Changes to a nanobody designed against SycN

The target is the type III secretion chaperone SycN from Hyphomicrobiales.

Target sequence: MAFSDRASQTIGLFAGSLGLSATPAADGSFSFAFERSGLLTLTASEDGERCLASLAKRPVRLDERVERRVIELAGPDPSTRRFLSAGLDRGGSVVVAVSIDDDELDLPILEACLQQLISAQSAIG

Starting nanobody, numbered sequentially rather than by an antibody scheme: QVQLQESGGGLVQPGGSLRLSCAASGSIDVFYLMGWYRQDPGKGRELVALISKRGTTYYAGSVKGRFTISRDNAKNTVYLEMSSLKPEDTAVYYCNALEVSRGGSADEFWGQGTQVTVSS

Predicted structure:
Amino acid sequence: MAFSDRASQTIGLFAGSLGLSATPAADGSFSFAFERSGLLTLTASEDGERCLASLAKRPVRLDERVERRVIELAGPDPSTRRFLSAGLDRGGSVVVAVSIDDDELDLPILEACLQQLISAQSAIG
Amino acid sequence: QVQLQESGGGLVQPGGSLRLSCAASGSIDVFYLMGWYRQDPGKGRELVALISKRGTTYYAGSVKGRFTISRDNAKNTVYLEMSSLKPEDTAVYYCNALEVSRGGSADEFWGQGTQVTVSS
């Protein structure tokens, strides 16, 4: 599970635009920690044809309202064809994610996805 | 806290043009991204266009080739020039900004919205 050379180069540019470095983990993923907005992780699909962009954030309070908003938020993004996934991880963090085709993966798309994931987390709380 | 104020919305005929403005109360140099979303009645918000601090742009497929986003750092303003408008472009348009700090926080700012109506 590794990114293509083109995708890795794009992720490097994205990291640079954030003032961060792009060092892959052992599994080939890239992670970027935001103090208040959560942990952004970019993961290649097994066939290398898609990038999963996910943002994990621990809610201030994990309660029924947060759980309801997570269920309600998941589904097709009305502004794009990208499907927004939403859920809770084992540690109680809210995770939101979108998938990006490798051939569409460029810096403006990654920036747009970051904005969309942050907006989704804000809507959940 | 920086505030964003949209203007330039209105009623226009199909095929017409409008220019939306988003004026910030402070320097827009701090924003990693600025851009525009729109929302139809009864639907979710749709990302329309983004512009980065360095001037790179993103457009939703539905508006590419018809809309142009630009920024003027001296006036602390972002513009959306809309041409060849269609009834499908009818929506409330919201200005949005994302600040990413060196400390790793990412904060959103939103305007109040401006109505665009495209009707014959």
């Amino acid at each position: 599970m590794a990114f293509s050379d083109r995708a890795s180069q794009t992720i490097g540019l994205f990291a640079g635009s954030l003032g961060l470095s792009a060092t892959p983990a052992a599994d080939g993923s890239f992670s970027f920690a935001f103090e208040r907005s959560g942990l952004l992780t970019l993961t290649a699909s097994e066939d290398g044809e898609r990038c999963l962009a996910s943002l994990a954030k621990r809610p201030v309070r994990l309660d029924e309202r947060v759980e309801r908003r997570v269920i309600e938020l998941a589904g097709p993004d009305p502004s794009t064809r990208r499907f927004l996934s939403a859920g809770l991880d084992r540690g109680g963090s809210v995770v939101v994610a979108v998938s990006i085709d490798d051939d569409e993966l460029d810096l403006p798309i990654l920036e747009a996805c970051l904005q969309q994931l942050i907006s989704a987390q804000s809507a959940i709380g | 806290q920086v505030q964003l104020q949209e203007s330039g919305g209105g009623l226009v005929q199909p095929g017409g043009s409008l220019r939306l403005s988003c004026a910030a109360s402070g320097s827009i140099d701090v924003f990693y991204l600025m851009g525009w979303y729109r929302q139809d009645p009864g639907k979710g918000r749709e990302l329309v266009a983004l512009i980065s601090k360095r001037g790179t742009t993103y457009y939703a497929g539905s508006v590419k080739g018809r809309f142009t986003i630009s920024r003027d750092n001296a006036k602390n303003t972002v513009y959306l020039e809309m041409s060849s408008l269609k009834p499908e472009d009818t929506a409330v348009y919201y200005c949005n900004a994302l600040e990413v700090s060196r400390g790793g926080s990412a904060d959103e700012f939103w305007g109040q919205g401006t109505q665009v109506t495209v009707s014959s």

All structures and shifts in binding described here are computed, and none has been confirmed by measurement.

1. The first variant changes the binder's threonine 56 to serine and glutamate 108 to serine. It would seem that the pair leaves predicted affinity far lower. In the starting design, Glu108 of CDR3 hydrogen bonds to target Gln115, Ser119 and Ser122 and rests against Ile118, while Thr56 of CDR2 only grazes target Glu111. The variant cannot be placed reliably on the target. Serine may be too short to replace Glu108, though neither change is tested alone. The starting design remains the incumbent.

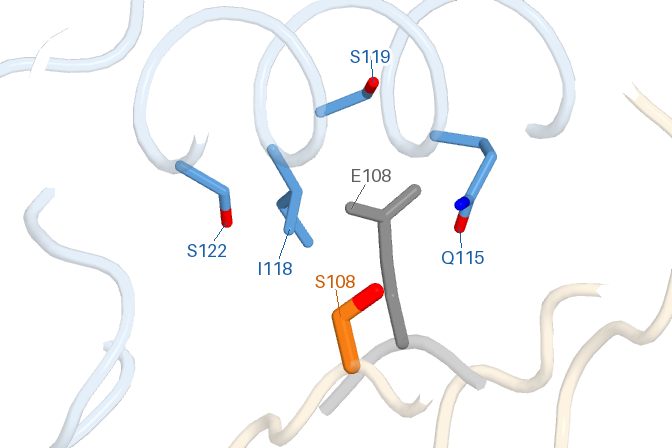
Glutamate 108 to serine, with the old side chain in gray, the new one in orange, and target Gln115, Ile118, Ser119 and Ser122 in blue. These views use one predicted model apiece and draw its polar contacts as dashes; a bond that most other predictions lack is treated as absent in the text.

2. Tyrosine 32 to leucine and leucine 33 to lysine, both in CDR1, come with leucine 98 to valine in CDR3. The expected effect on affinity is strongly detrimental. The incumbent's Tyr32 hydrogen bonds to target Ser17 and lies against Leu18 and Glu111. Its Leu33 also meets target Glu111, and its Leu98 covers target Leu114 and Ile118. No dependable complex emerges, perhaps because this packing is disrupted, and all three changes are dropped.

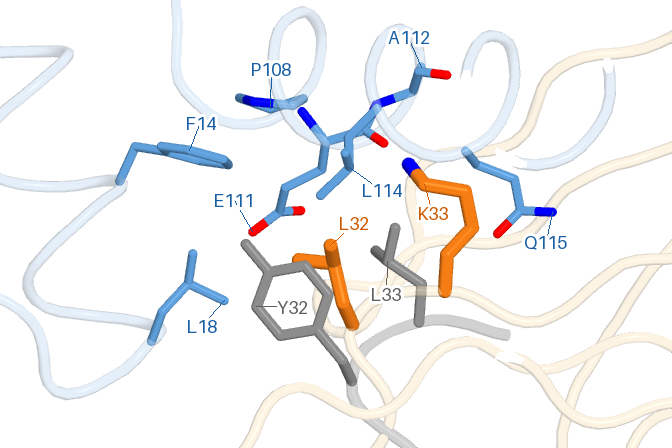
Tyrosine 32 to leucine and leucine 33 to lysine, near target Phe14, Leu18, Glu111 and Leu114.

3. Given glycine 104 to methionine in CDR3, predicted binding rises. Gly104 offers only a backbone hydrogen bond to the backbone of target Glu35. Methionine keeps that bond and lays its flexible, nonpolar side chain against target Leu20 and Phe34, which probably explains the gain. Elsewhere, binder Ser105 gains a hydrogen bond to target Arg36, while binder Glu46 and Glu108 lose their packing against target Ser79 and Ile118, respectively. This variant becomes the incumbent.

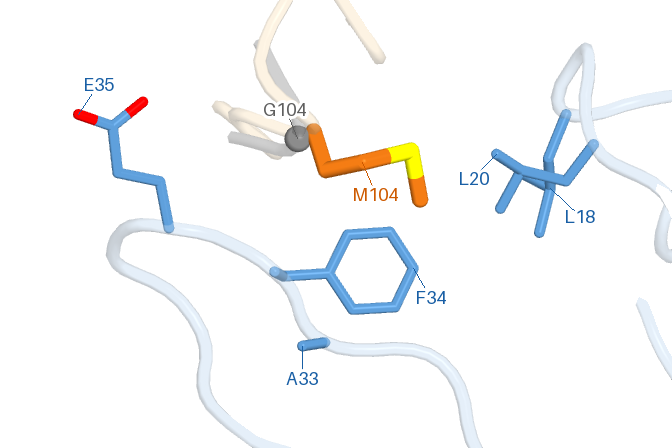
Glycine 104 to methionine, with target Leu18, Leu20, Phe34 and Glu35.

4. For threonine 57 to isoleucine with serine 105 to aspartate, the computed result is a gain in binding over the incumbent. Binder residue 57 brushes target Pro108 either way. Ser105 hydrogen bonds to target Glu35 and Arg36, whereas aspartate gives up Glu35, forms a salt bridge with Arg36, and hydrogen bonds to Ser37 and the loop's backbone. Binder Leu47 also settles against target Ser79, and binder Glu108 regains target Ile118. A closer fit to the loop may help, but the credit cannot be divided. Both changes are kept.

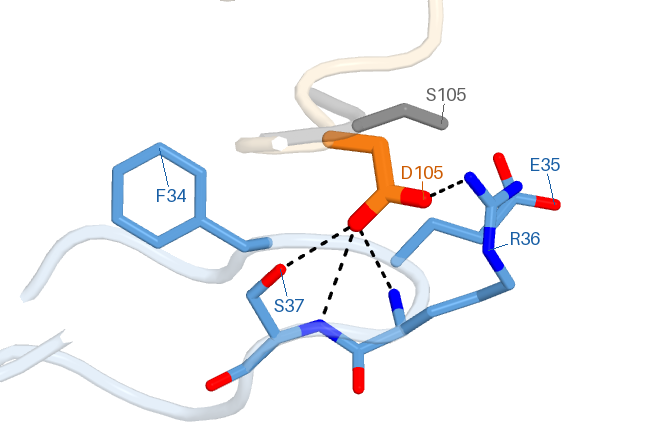
Serine 105 to aspartate, beside target Phe34, Glu35, Arg36 and Ser37.

5. Next come aspartate 105 to glutamine and glutamate 108 to serine. The prediction is that they weaken binding. Gln105 still lies against target Arg36 and bonds to its backbone, but loses the salt bridge and the bonds to Ser37. Ser108 keeps a hydrogen bond to target Gln115 and no longer reaches Ile118 or Ser119. Both variants containing Ser108 fare poorly, which suggests, without isolating it, that glutamate's reach matters. The incumbent stays.

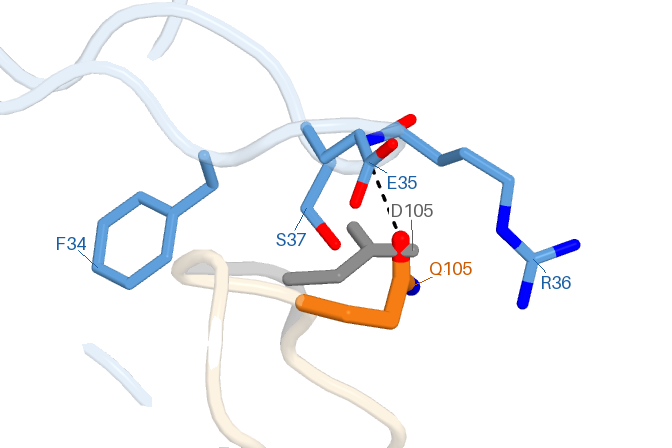
Aspartate 105 to glutamine, beside target Glu35, Arg36 and Ser37.

6. It would seem that tyrosine 32 to glutamate leaves modelled affinity far lower. The variant has no trustworthy bound structure, so its contacts are unknown. Glutamate removes the ring that lies against target Ser17, Leu18 and Glu111, and would bring a negative charge close to Glu111. Lost packing is a plausible cause, perhaps compounded by repulsion. The binder keeps Tyr32.

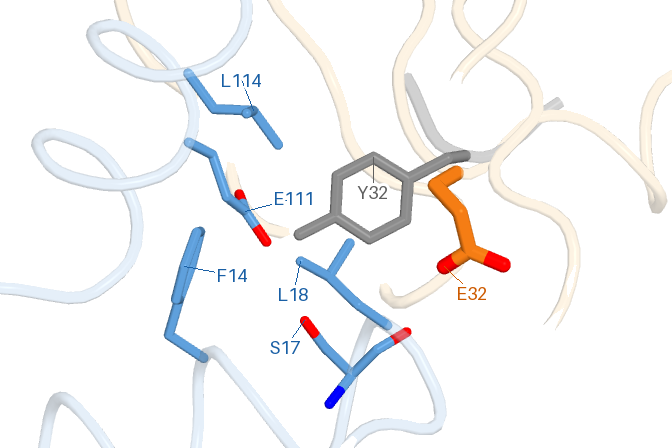
Tyrosine 32 to glutamate, with target Ser17, Leu18 and Glu111.

7. This variant combines glutamate 99 to leucine, glycine 103 to serine and aspartate 105 to asparagine, all in CDR3. The predicted effect on affinity is beneficial. Before and after, binder residue 99 has no lasting contact and residue 103 only skims target Glu35. Asn105 lies against target Glu35 and Arg36 and hydrogen bonds to Arg36, giving up the salt bridge and the bonds to Ser37. Binder Glu108 also slips off target Ile118. These contacts do not explain the gain, but the salt bridge at 105 appears dispensable. All three changes carry forward.

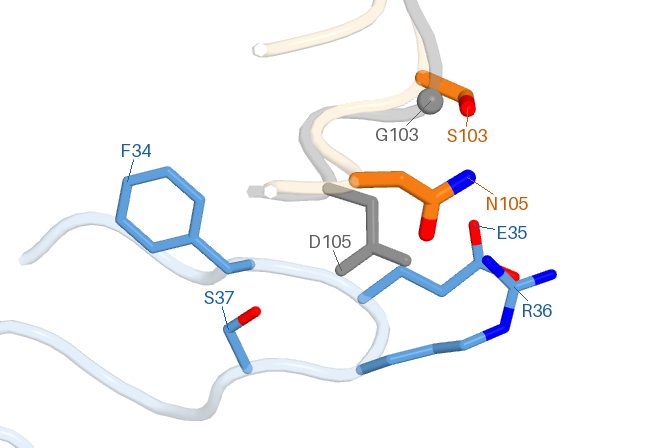
Aspartate 105 to asparagine and glycine 103 to serine, with target Glu35, Arg36 and Ser37.

8. For tyrosine 32 to histidine, tyrosine 58 to phenylalanine and serine 103 to lysine together, the result is a loss of predicted binding. His32 keeps tyrosine's packing partners and hydrogen bonds to target Glu111 and the backbone of Ser17. Phe58 still meets target Ile109 and Ala112, and Lys103 remains peripheral. Binder Thr56 trades its hydrogen bond with target Glu111 for contact with Pro108. With so much preserved, the cause is unclear. None of these changes is kept.

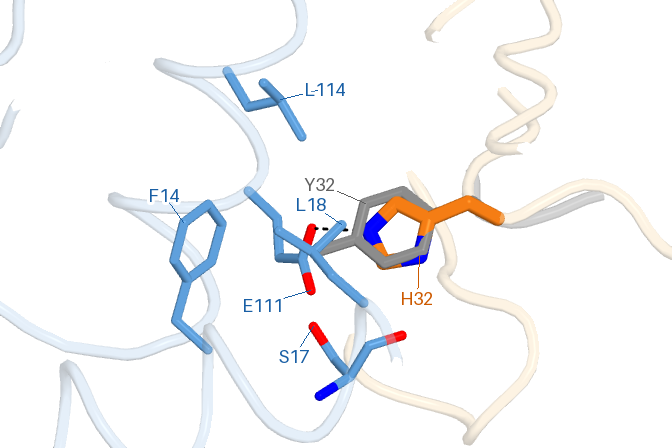
Tyrosine 32 to histidine, among target Phe14, Ser17, Leu18 and Glu111.

9. Given tyrosine 32 to asparagine, computed binding drops sharply. Asparagine can form hydrogen bonds, but it probably cannot span target Ser17, Leu18 and Glu111 as tyrosine does, and no convincing bound arrangement is found. Because asparagine is neutral, charge repulsion cannot be the whole explanation for losses at this position. The incumbent is unchanged.

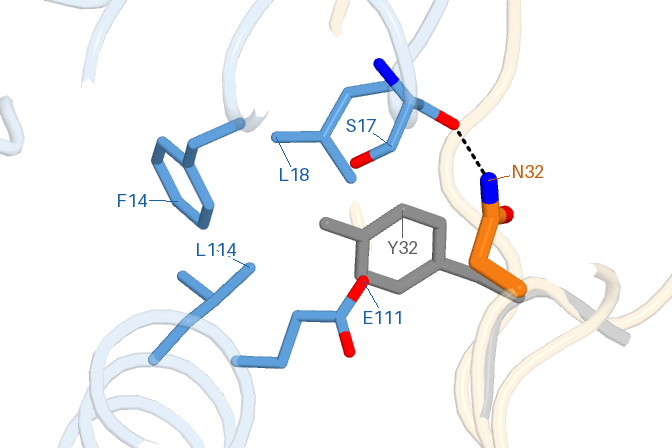
Tyrosine 32 to asparagine, near target Ser17, Leu18 and Glu111.

10. Leucine 50 to valine is paired with tyrosine 58 to phenylalanine in CDR2. The expectation is that they greatly weaken binding. Leu50 rests on target Ala112, whereas the shorter valine makes no lasting contact. Phe58 retains target Ile109 and Ala112 and adds Pro108. Farther away, binder Leu98 loses target Leu114, and binder Asn105 loses its hydrogen bond to target Arg36. Lost reach at 50 is a reasonable suspect, although Phe58 has now appeared in two losing variants. Both changes are discarded.

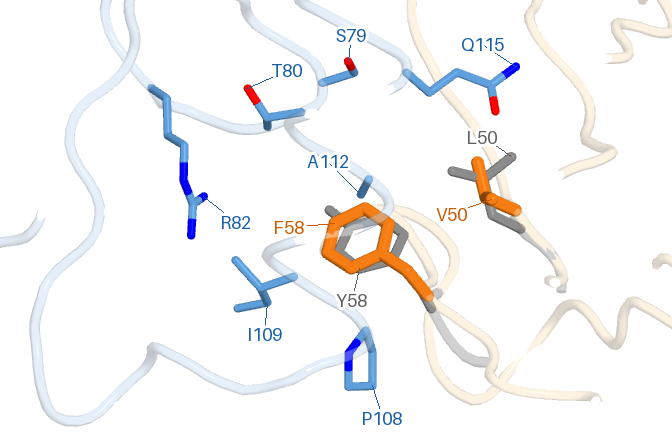
Tyrosine 58 to phenylalanine and leucine 50 to valine, with target Pro108, Ile109 and Ala112.

11. It would seem that serine 52 to tryptophan with serine 103 to leucine leaves predicted affinity much lower. In the incumbent, these serines make only glancing contact with target Glu111 and Glu35, respectively. The variant's position on the target is uncertain. Tryptophan may be too bulky for the space, or leucine may suit its polar surroundings poorly, but the two effects cannot be separated. Both serines stay.

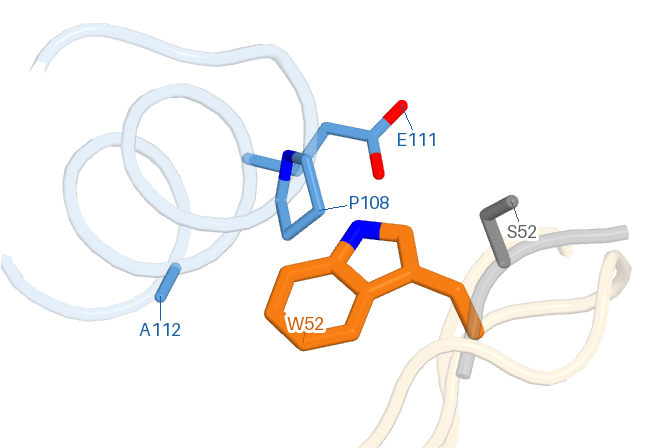
Serine 52 to tryptophan, facing target Pro108, Glu111 and Ala112.

12. The next change is tyrosine 32 to glutamine, and its modelled effect on affinity is severely detrimental. No reliable complex is obtained. Glutamine is longer than asparagine and lacks glutamate's charge, yet it too fails to stand in for tyrosine against target Ser17, Leu18 and Glu111. Together, these single changes point to the broad aromatic ring as the likely missing feature. Tyr32 is retained.

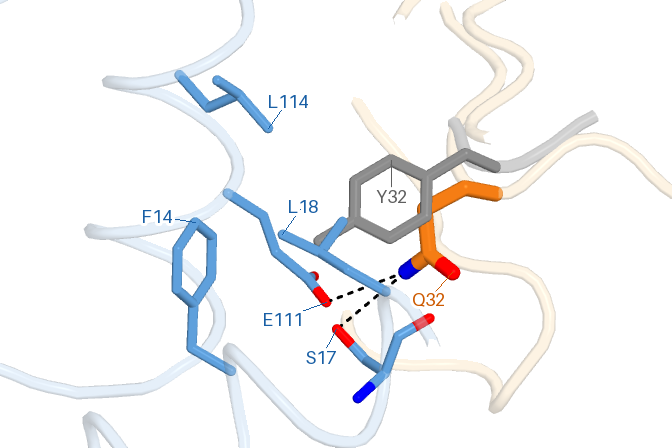
Tyrosine 32 to glutamine, with target Ser17, Leu18, Glu111 and Leu114.

13. For serine 103 to threonine, the result is approximate parity with the incumbent in predicted binding. Either residue only brushes target Glu35, so threonine's extra methyl group presumably has little to engage or disturb. The incumbent keeps Ser103.

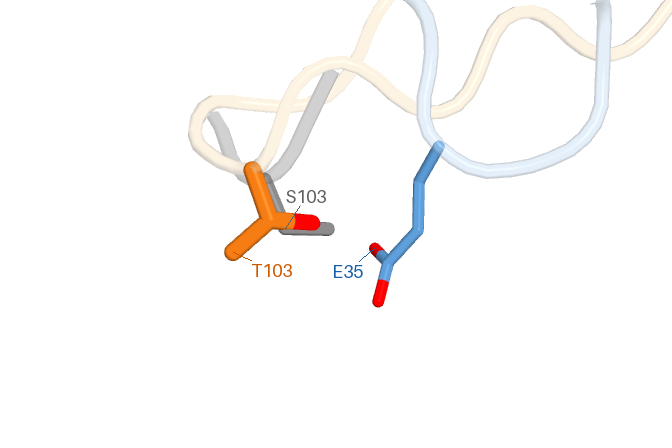
Serine 103 to threonine, beside target Glu35.

14. For valine 100 to glycine in CDR3, the prediction is that binding weakens greatly. Val100 sits against target Leu18, and without it the binder finds no well-defined placement. Glycine removes the nonpolar side chain and allows more backbone freedom, so it may both leave a gap and loosen the loop. The change is not adopted.

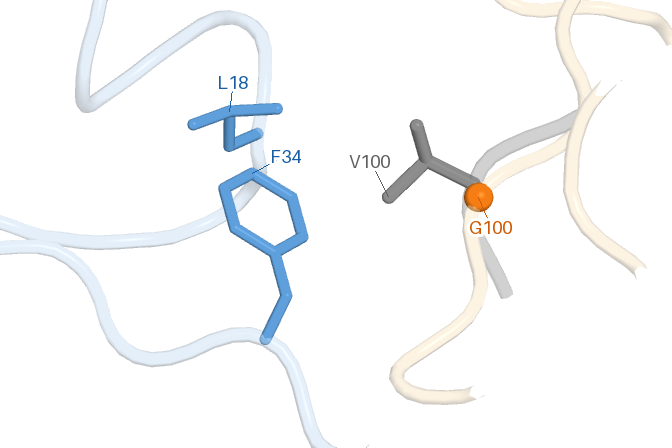
Valine 100 to glycine, laid onto the earlier design's pose, with target Leu18 and Phe34.

15. Given valine 100 to isoleucine, modelled binding rises. Isoleucine keeps valine's branched shape and its contact with target Leu18, and its extra carbon lets it reach Phe34, probably filling this hydrophobic patch more fully. Binder framework residues Arg45 and Leu47 also gain backbone hydrogen bonds to target Ser79, while binder Leu98 loses contact with target Leu114. This variant becomes the incumbent.

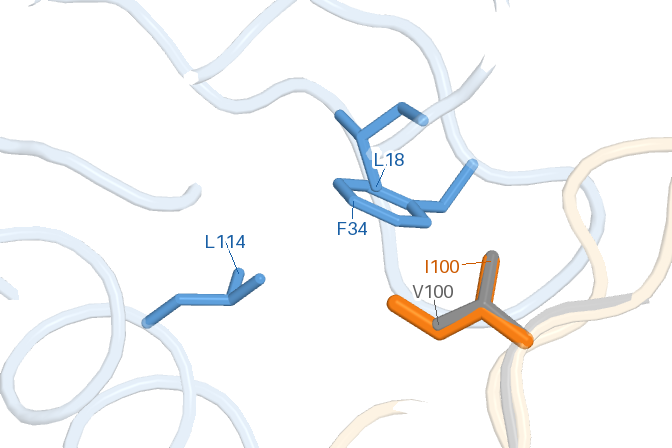
Valine 100 to isoleucine, with target Leu18, Phe34 and Leu114.

The best design overall carries Ile57, Leu99, Ile100, Ser103, Met104 and Asn105. It is predicted to bind far better than the starting design, and its interface is modelled with confidence.

Final sequence: QVQLQESGGGLVQPGGSLRLSCAASGSIDVFYLMGWYRQDPGKGRELVALISKRGTIYYAGSVKGRFTISRDNAKNTVYLEMSSLKPEDTAVYYCNALLISRSMNADEFWGQGTQVTVSS

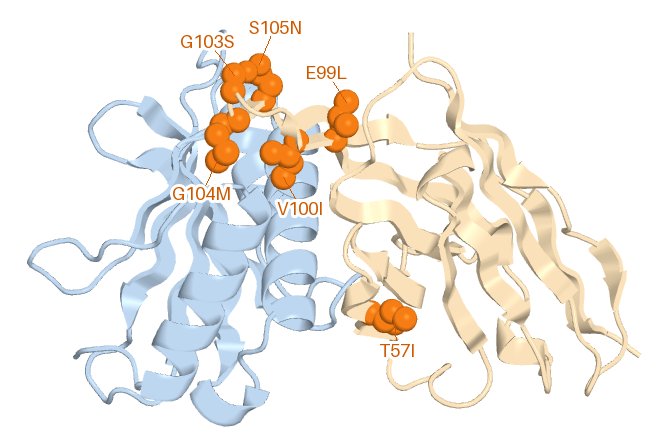
The whole final complex, with the target in pale blue, the binder in pale orange, and side chains that differ from the start as orange spheres.

Against SycN, the predictions favor a CDR3 that covers target Leu18, Leu20 and Phe34 with nonpolar side chains. Methionine at 104 and isoleucine at 100 have the clearest support, since each helps as a single change. They also favor tyrosine at binder position 32, apparently for its ring and its hydrogen bond to target Ser17. Histidine preserves that packing, but appears only in a losing combination.

On less direct evidence, the predictions favor glutamate at binder position 108 to reach target Gln115 and Ser119, and leucines at 33, 50 and 98 to meet target Glu111, Ala112 and Ile118, with binder Tyr58 against target Ile109. Binder position 105 suits a compact hydrogen-bonding residue and need not be charged. Binder Asn96 bonds to target Gln115, binder Asp107 pairs with target Arg36, and the framework holds target Ser79, though none of these is varied.

The predictions argue against polar side chains without a ring at binder position 32 and against glycine at 100. More tentatively, they discourage shortening residues 50, 98 or 108, or adding bulk at 52.